User: What surface of the Clostridium transcription elongation factor GreAB does this 63-residue minibinder cover?

Target: MIGCHNIKFKKYDDKNLSIGIIGEISKVRKDNITFNKIGFEDLEEENILKKYDAVFITKDNLSEASRGKYAHIYKECRVPFFFIENTKGHVPFIYDDISYEDADQAGNPPSYATGIYINDNKLLSIEYGLYNDIENEKNIEDVYSRIFKTILENKV

Starting binder: MTVHRDTPAPGVDPAEYDALTDPTDRLALIMRGLRRVPRPPRTKRDILLELADDGDITVYLLN

In silico complex, binder last:
């Protein structure tokens, strides 16, 4: 049996989603998604967060995001939060006394992204892995598609 | 998609898990255990964690 299978990923192609993003917007293909750049100051504004279906925080902003003053925002989770290229899981964001730098790597290899959200009144953390743990454009696009499906399925 | 729940998690000794009370230490134990579980090729292995108020963690592996 040949080990190289031509896996075909389901691309997200459902309802339009509006995402608030702190950081750089990925260049991989993302149909039906509107990204709106926001800042950390916006996380403290409930009326601003409620405009979006989710908030993304990207790699270069994870150290700031992990500061303890934001932890209650992620735990309250008024919209889902996704931490992109995060190697530390939920720990530095949920617990207010551990920085991103000090937290241990979550897994080996670590997942590509972490989501924090509430479903059925349960606080959930999801780690999204890359297909075969290979970082390339196709596999990253697939991670984003799975994230968007999570956001859609979690909408109230 | 197939959802599997392991108690406490694949590759984790239940006695070791139960001896820990700090959620951070429990997560570290879970993630170390998952590194020891054989990873079949052609997988994405998403990991869903349910985070209880008492610090307990439930793990679901999504393929």
């Amino acid at each position: 049996m040949i080990g190289c299978h031509n896996i075909k990923f389901k691309k997200y192609d459902d309802k339009n989603l509006s995402i608030g993003i702190i950081g750089e917007i990925s260049k991989v293909r993302k149909d039906n998604i509107t990204f709106n750049k926001i800042g950390f100051e916006d996380l403290e504004e409930e009326n601003i967060l409620k405009k979006y279906d989710a908030v993304f925080i990207t790699k270069d902003n994870l150290s700031e995001a992990s500061r303890g003053k934001y932890a209650h925002i992620y735990k309250e989770c008024r919209v889902p939060f996704f931490f992109i290229e995060n190697t530390k899981g939920h720990v530095p964001f949920i617990y207010d006394d551990i920085s991103y730098e000090d937290a241990d790597q979550a897994g080996n290899p670590p997942s590509y992204a972490t989501g924090i959200y509430i479903n059925d009144n349960k606080l959930l953390s999801i780690e999204y892995g890359l297909y075969n743990d290979i970082e390339n454009e196709k596999n990253i696009e697939d991670v984003y598609s799975r994230i968007f499906k999570t956001i859609l399925e979690n909408k109230v | 998609m197939t959802v599997h729940r392991d108690t406490p998690a694949p590759g984790v000794d239940p006695a070791e898990y139960d001896a820990l009370t700090d959620p951070t230490d429990r997560l570290a134990l879970i993630m170390r255990g998952l590194r020891r579980v054989p990873r079949p090729p052609r997988t994405k292995r998403d990991i869903l964690l349910e985070l209880a108020d008492d610090g307990d963690i439930t793990v679901y592996l999504l393929n």

Reply: A binder strand pairs with the target strand running from Lys122 to Tyr128. The binder's preceding loop lies against the target's Tyr131, Asn132 and Asp142, while its second helix covers a patch around the target's His90, Val91 and Tyr95. All structures and binding effects here are computed, not measured, and may be mistaken.

User: The binder's strand residue Asp46 touches Tyr128, hydrogen-bonds to the Gly129 backbone and forms a salt bridge with Arg146. What's the predicted effect of D46H on binding?

Reply: Neutral. Histidine rests against the target's Ile126, Tyr128 and Arg146, and that packing may offset the lost salt bridge. The starting binder remains the parent sequence.

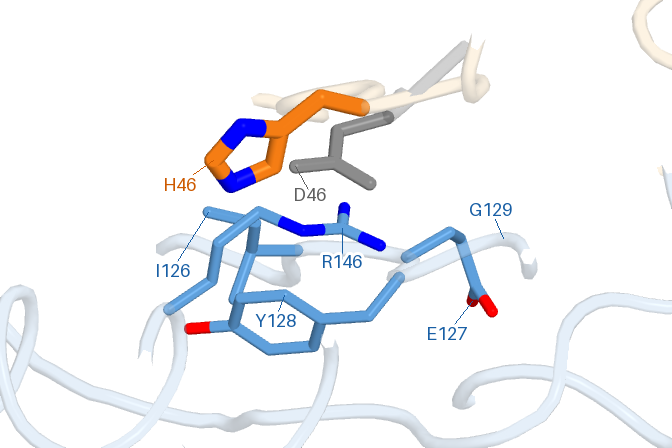
D46H is shown with the old side chain gray, the new one orange, and target residues including Ile126, Tyr128 and Arg146 blue. Throughout, dashed lines are the polar contacts of just the one model drawn; only those that persist from model to model count as bonds in the text.

User: Further along the binder's strand, Leu51 contacts the target's His90 and Leu123 and pairs backbones with the latter. Say whether L51N raises predicted binding.

Reply: It doesn't; it lowers it sharply. No reliable pose emerges, but a small polar amide is probably a poor substitute for leucine's hydrophobic packing.

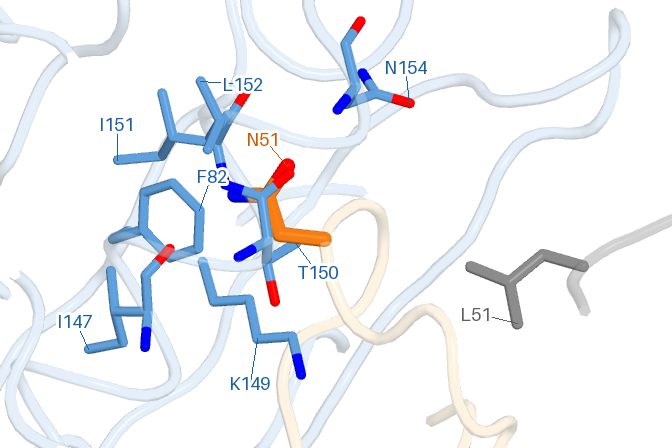
L51N is overlaid on the parent pose, with target residues including Phe82, Thr150 and Ile151.

User: Lys44, in the binder's loop, touches the target's Phe9, Tyr131 and Arg146 and salt-bridges to Asp142. Estimate whether K44M improves, impairs, or maintains binding.

Reply: Likely impairs, with a large predicted loss. The mutant cannot be placed with confidence. Perhaps a nonpolar tip is ill suited to the charged surroundings of Asp142 and Arg146.

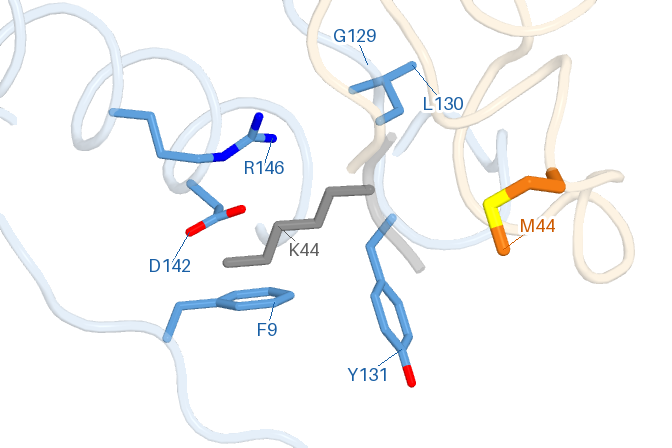
K44M is overlaid on the parent pose near the target's Phe9, Tyr131, Asp142 and Arg146.

User: L51M replaces the binder leucine that sits against His90 and Leu123. Is the binder expected to attach better than before?

Reply: No, less well. Methionine only grazes the target's Leu123, and the His90 contact and backbone bond disappear. Leucine's branched shape seems to matter as well as its hydrophobicity.

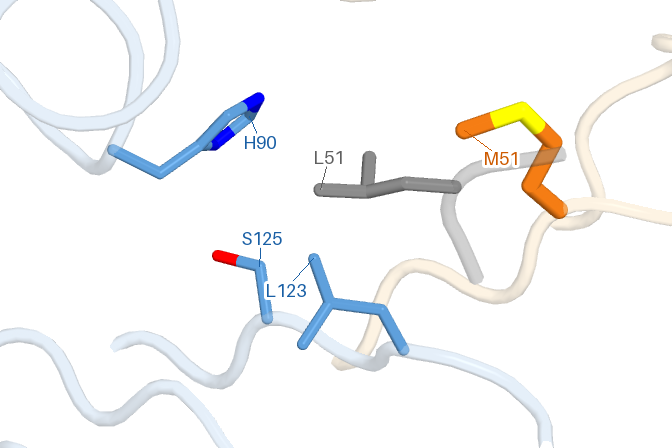
L51M appears with the target's His90, Leu123 and Ser125.

User: The binder's loop residue Arg42 touches His5 and Tyr131, with a backbone bond to Asn132, while its Asp46 pairs with Arg146. What's the predicted effect of R42F+D46L?

Reply: Negative. Phe42 meets the target's Tyr131 and Asn132, and Leu46 meets Ile126 and Tyr128. Asp46's polar bonds are gone, as is binder Thr43's backbone pairing with Asn132. Those losses may outweigh the packing, though neither change can be blamed alone.

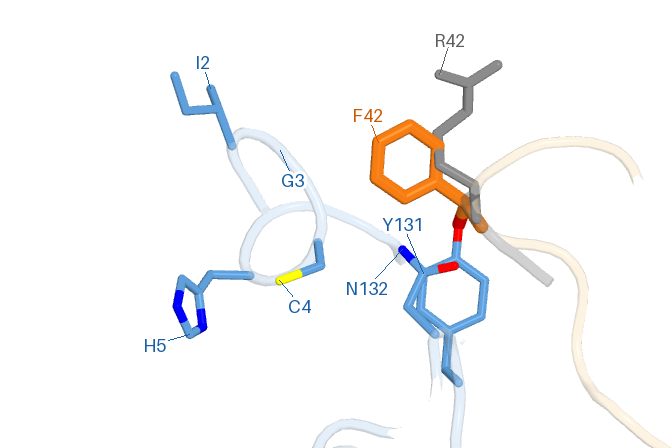
R42F appears with target residues including His5, Tyr131 and Asn132.

User: In the binder, Thr43 makes that backbone pairing and Lys44 reaches the target's Asp142. Say whether T43F+K44N raises predicted binding.

Reply: It doesn't; binding is flat. Phe43's backbone still bonds to the target's Asn132, and Asn44 touches Tyr131 and Arg146. The salt bridge appears dispensable, at least in this combination.

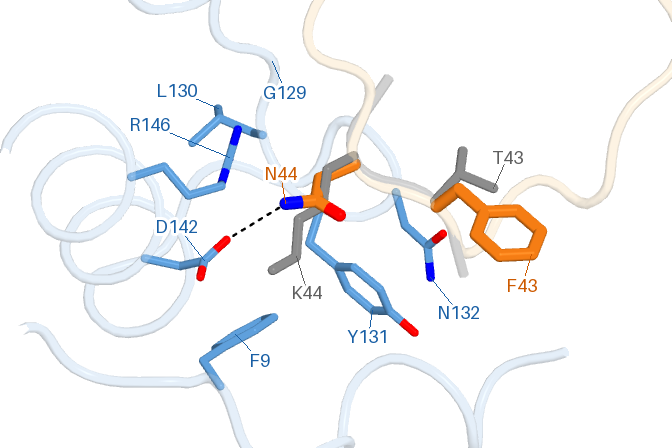
T43F+K44N appears with target residues including Tyr131, Asn132, Asp142 and Arg146.

User: D46P removes the binder aspartate that bonds to Gly129 and Arg146. Does it improve, impair, or maintain binding?

Reply: Likely impairs, according to the prediction. The pose is uncertain, but proline lacks a backbone NH and may distort the start of the strand.

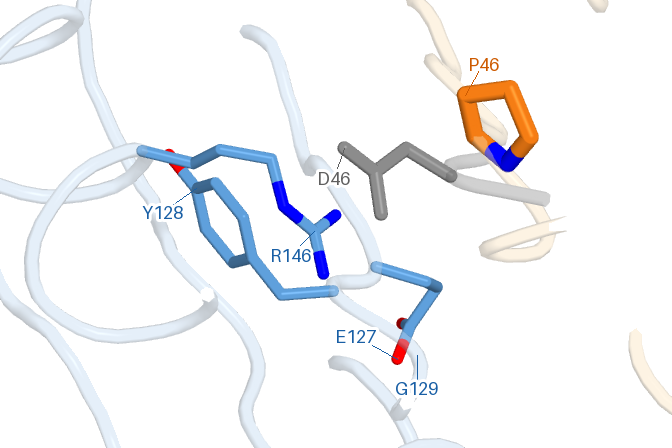
D46P appears with the target's Glu127, Tyr128, Gly129 and Arg146.

User: The binder's strand residue Glu50 lies against the target's Lys122 and Leu124. After E50W, is attachment expected to be better?

Reply: No, worse, and there is no dependable pose to inspect. Tryptophan may be too bulky here, and it gives up a negative charge near Lys122.

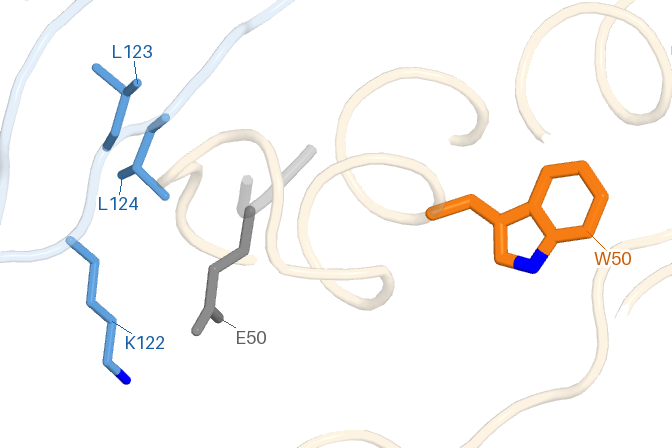
E50W is overlaid on the parent pose beside the target's Lys122, Leu123 and Leu124.

User: Ile47, in the binder's strand, touches the target's Glu127 and pairs with its backbone. What does I47R do to predicted binding?

Reply: Negative, strongly so. Despite the opposite charge nearby, the mutant has no convincing placement. Isoleucine's branched side chain favors strands and may help hold the pairing in shape.

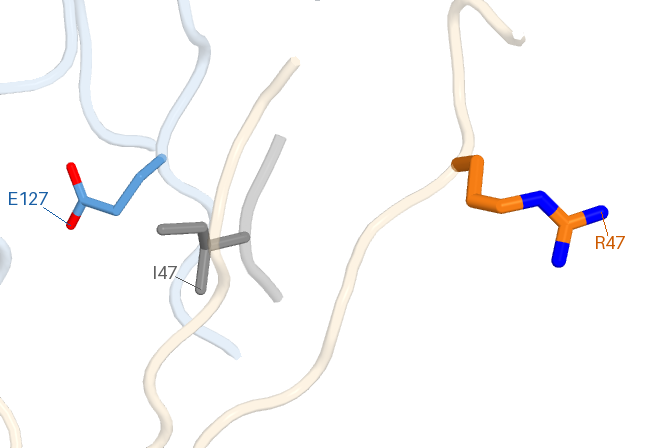
I47R is overlaid on the parent pose beside the target's Glu127.

User: Thr24, on the binder's second helix, contacts the target's Val91 and Ile98. Say whether T24R raises predicted binding.

Reply: It does, greatly. Arginine lies against the target's Tyr95 and forms a salt bridge with Asp97. Its reach and charge probably explain the gain. This mutant becomes the parent sequence.

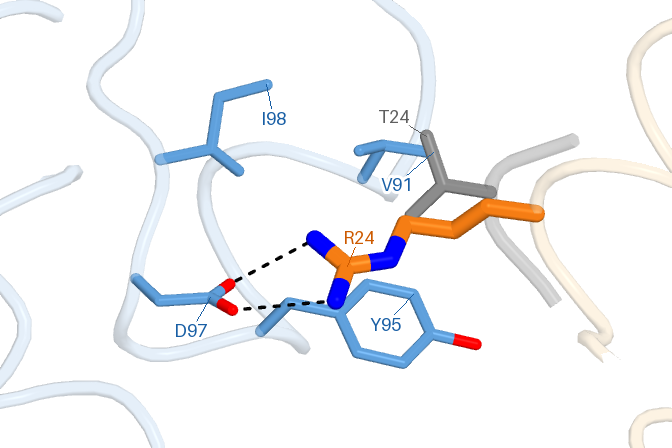
T24R appears with the target's Val91, Tyr95, Asp97 and Ile98.

User: In this parent sequence, Arg42 touches the target's Tyr131 and bonds through its backbone to Asn132. Estimate how R42D affects binding.

Reply: Likely improves it, by the prediction. Aspartate keeps those contacts and adds side-chain hydrogen bonds to both target residues, suggesting that a short acceptor suits this loop. R42D joins T24R in the parent sequence.

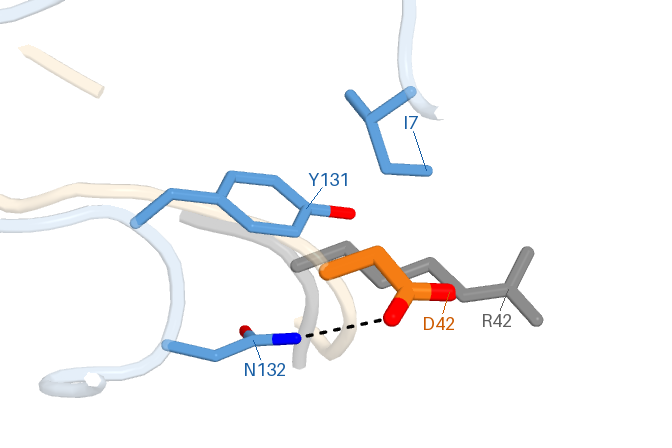
R42D appears with the target's Ile7, Tyr131 and Asn132.

User: Pro23, on the binder's second helix, now only brushes the target's Tyr95. Is the binder expected to attach better after P23W?

Reply: No, far less well. Tryptophan contacts Tyr95, but the binder's Arg24 loses its own contact with that ring, and its Arg45 loses a backbone bond to the target's Gly129. The bulk may disturb a useful neighbor.

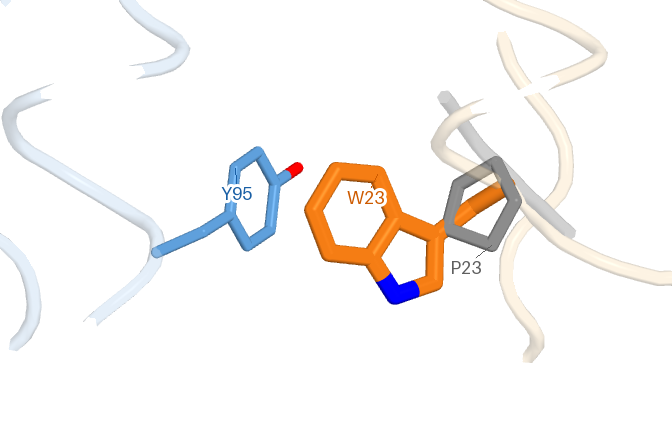
P23W appears with the target's Tyr95.

User: Leu27, on the same helix, rests on the target's His90. What's the predicted effect of L27F?

Reply: Neutral. Phenylalanine also reaches the target's Val91 and Ala106, and the contacts don't explain why that brings no gain. The parent sequence keeps leucine.

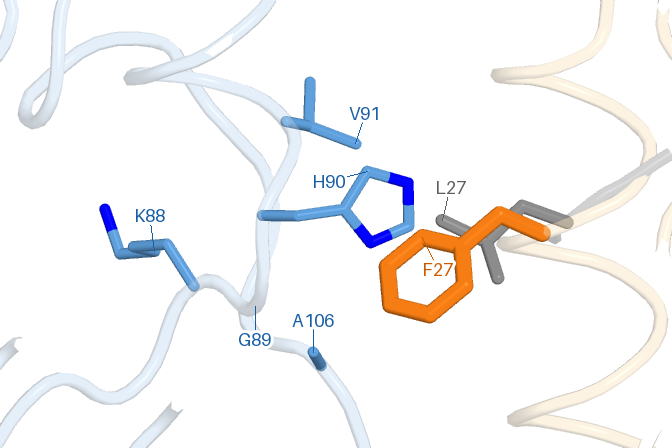
L27F appears with target residues including His90, Val91 and Ala106.

User: The binder's Lys44 still salt-bridges to Asp142 while sitting beside the target's positive Arg146. Does K44Q raise predicted binding?

Reply: It doesn't; binding is flat. Glutamine hydrogen-bonds to Asp142 and touches Tyr131 and Arg146. A neutral polar tip plausibly trades the salt bridge for less repulsion. Lysine stays.

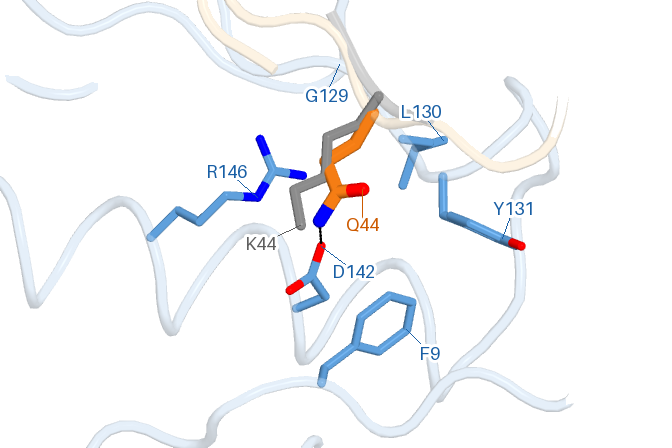
K44Q appears with target residues including Tyr131, Asp142 and Arg146.

User: On the binder's second helix, Leu27 contacts His90 and Arg35 scarcely reaches the target's Asn108. Estimate whether L27F+R35A improves, impairs, or maintains binding.

Reply: Likely improves, in the prediction. Phe27 spreads over the target's Gly89, His90, Val91 and Ala106, Ala35 stays marginal, and binder Met31 regains contact with Ala106 and Gly107. Since L27F alone is neutral, trimming Arg35 may let the helix settle, but R35A is untested by itself. Both changes enter the parent sequence.

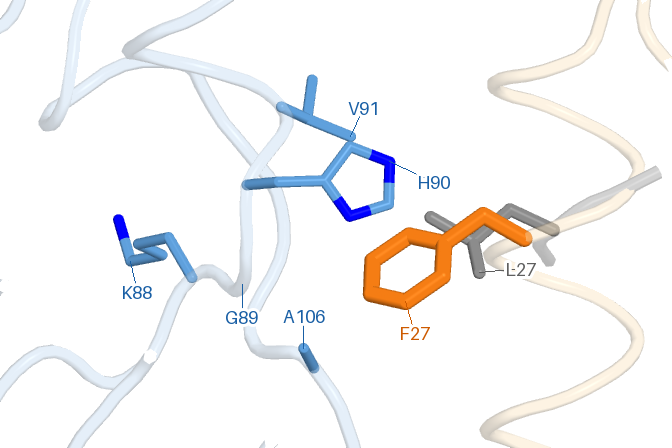
L27F, from L27F+R35A, appears with target residues including Gly89, His90, Val91 and Ala106.

User: The binder's Asp42 hydrogen-bonds to Tyr131 and Asn132, and its Glu50 touches Lys122 and Leu124. After D42A+E50P, is attachment expected to be better?

Reply: No, much worse. Ala42 loses the side-chain hydrogen bonds, and Pro50 keeps only the target's Leu124. Proline may also strain the strand, but the two effects cannot be separated.

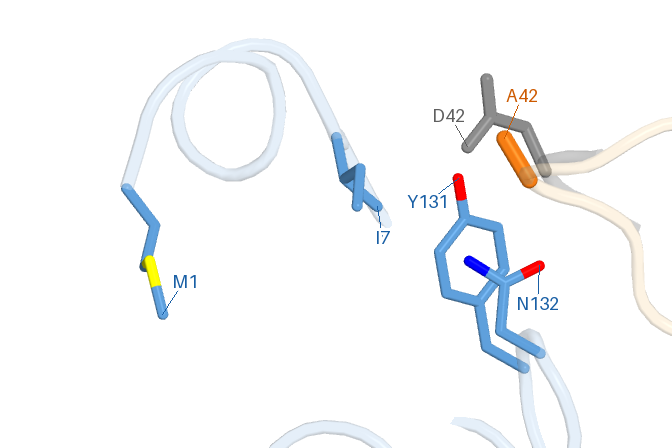
D42A appears with the target's Met1, Ile7, Tyr131 and Asn132.

User: Which mutant ranks highest overall?

Reply: T24R+L27F+R35A+R42D, which has a confidently modelled interface and is predicted to bind far better than the start.

Its sequence: MTVHRDTPAPGVDPAEYDALTDPRDRFALIMRGLARVPRPPDTKRDILLELADDGDITVYLLN

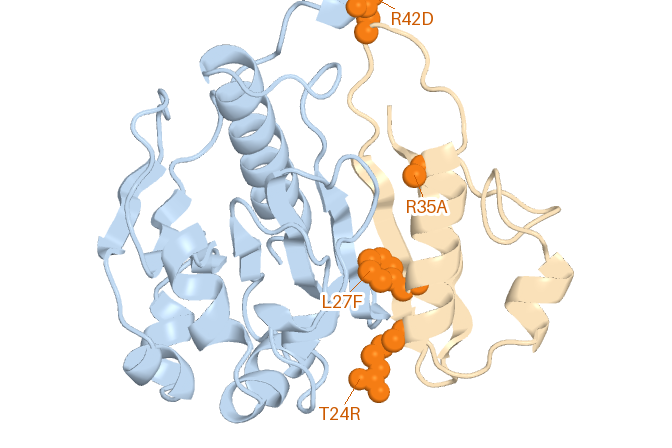
The final complex shows the target in pale blue and the binder in pale orange, with side chains that differ from the start as orange spheres.

User: What does this target want from a binder?

Reply: The predictions favor a binder strand paired through Ile47, Leu49 and Leu51, with Leu48 against the target's Leu124 and Ile126, and Glu50 beside its Lys122. Binder position 46 accepts aspartate or histidine.

In the binder's loop, they favor aspartate at 42, bonding to the target's Tyr131 and Asn132, and a polar side chain at 44, which need not be charged. On the helix, they favor arginine at 24 to reach the target's Asp97, and phenylalanine at 27 over the His90 patch when combined with alanine at 35.

They disfavor proline in the strand, arginine at 47, methionine at 44, tryptophan at 23 or 50, and asparagine or methionine in place of Leu51.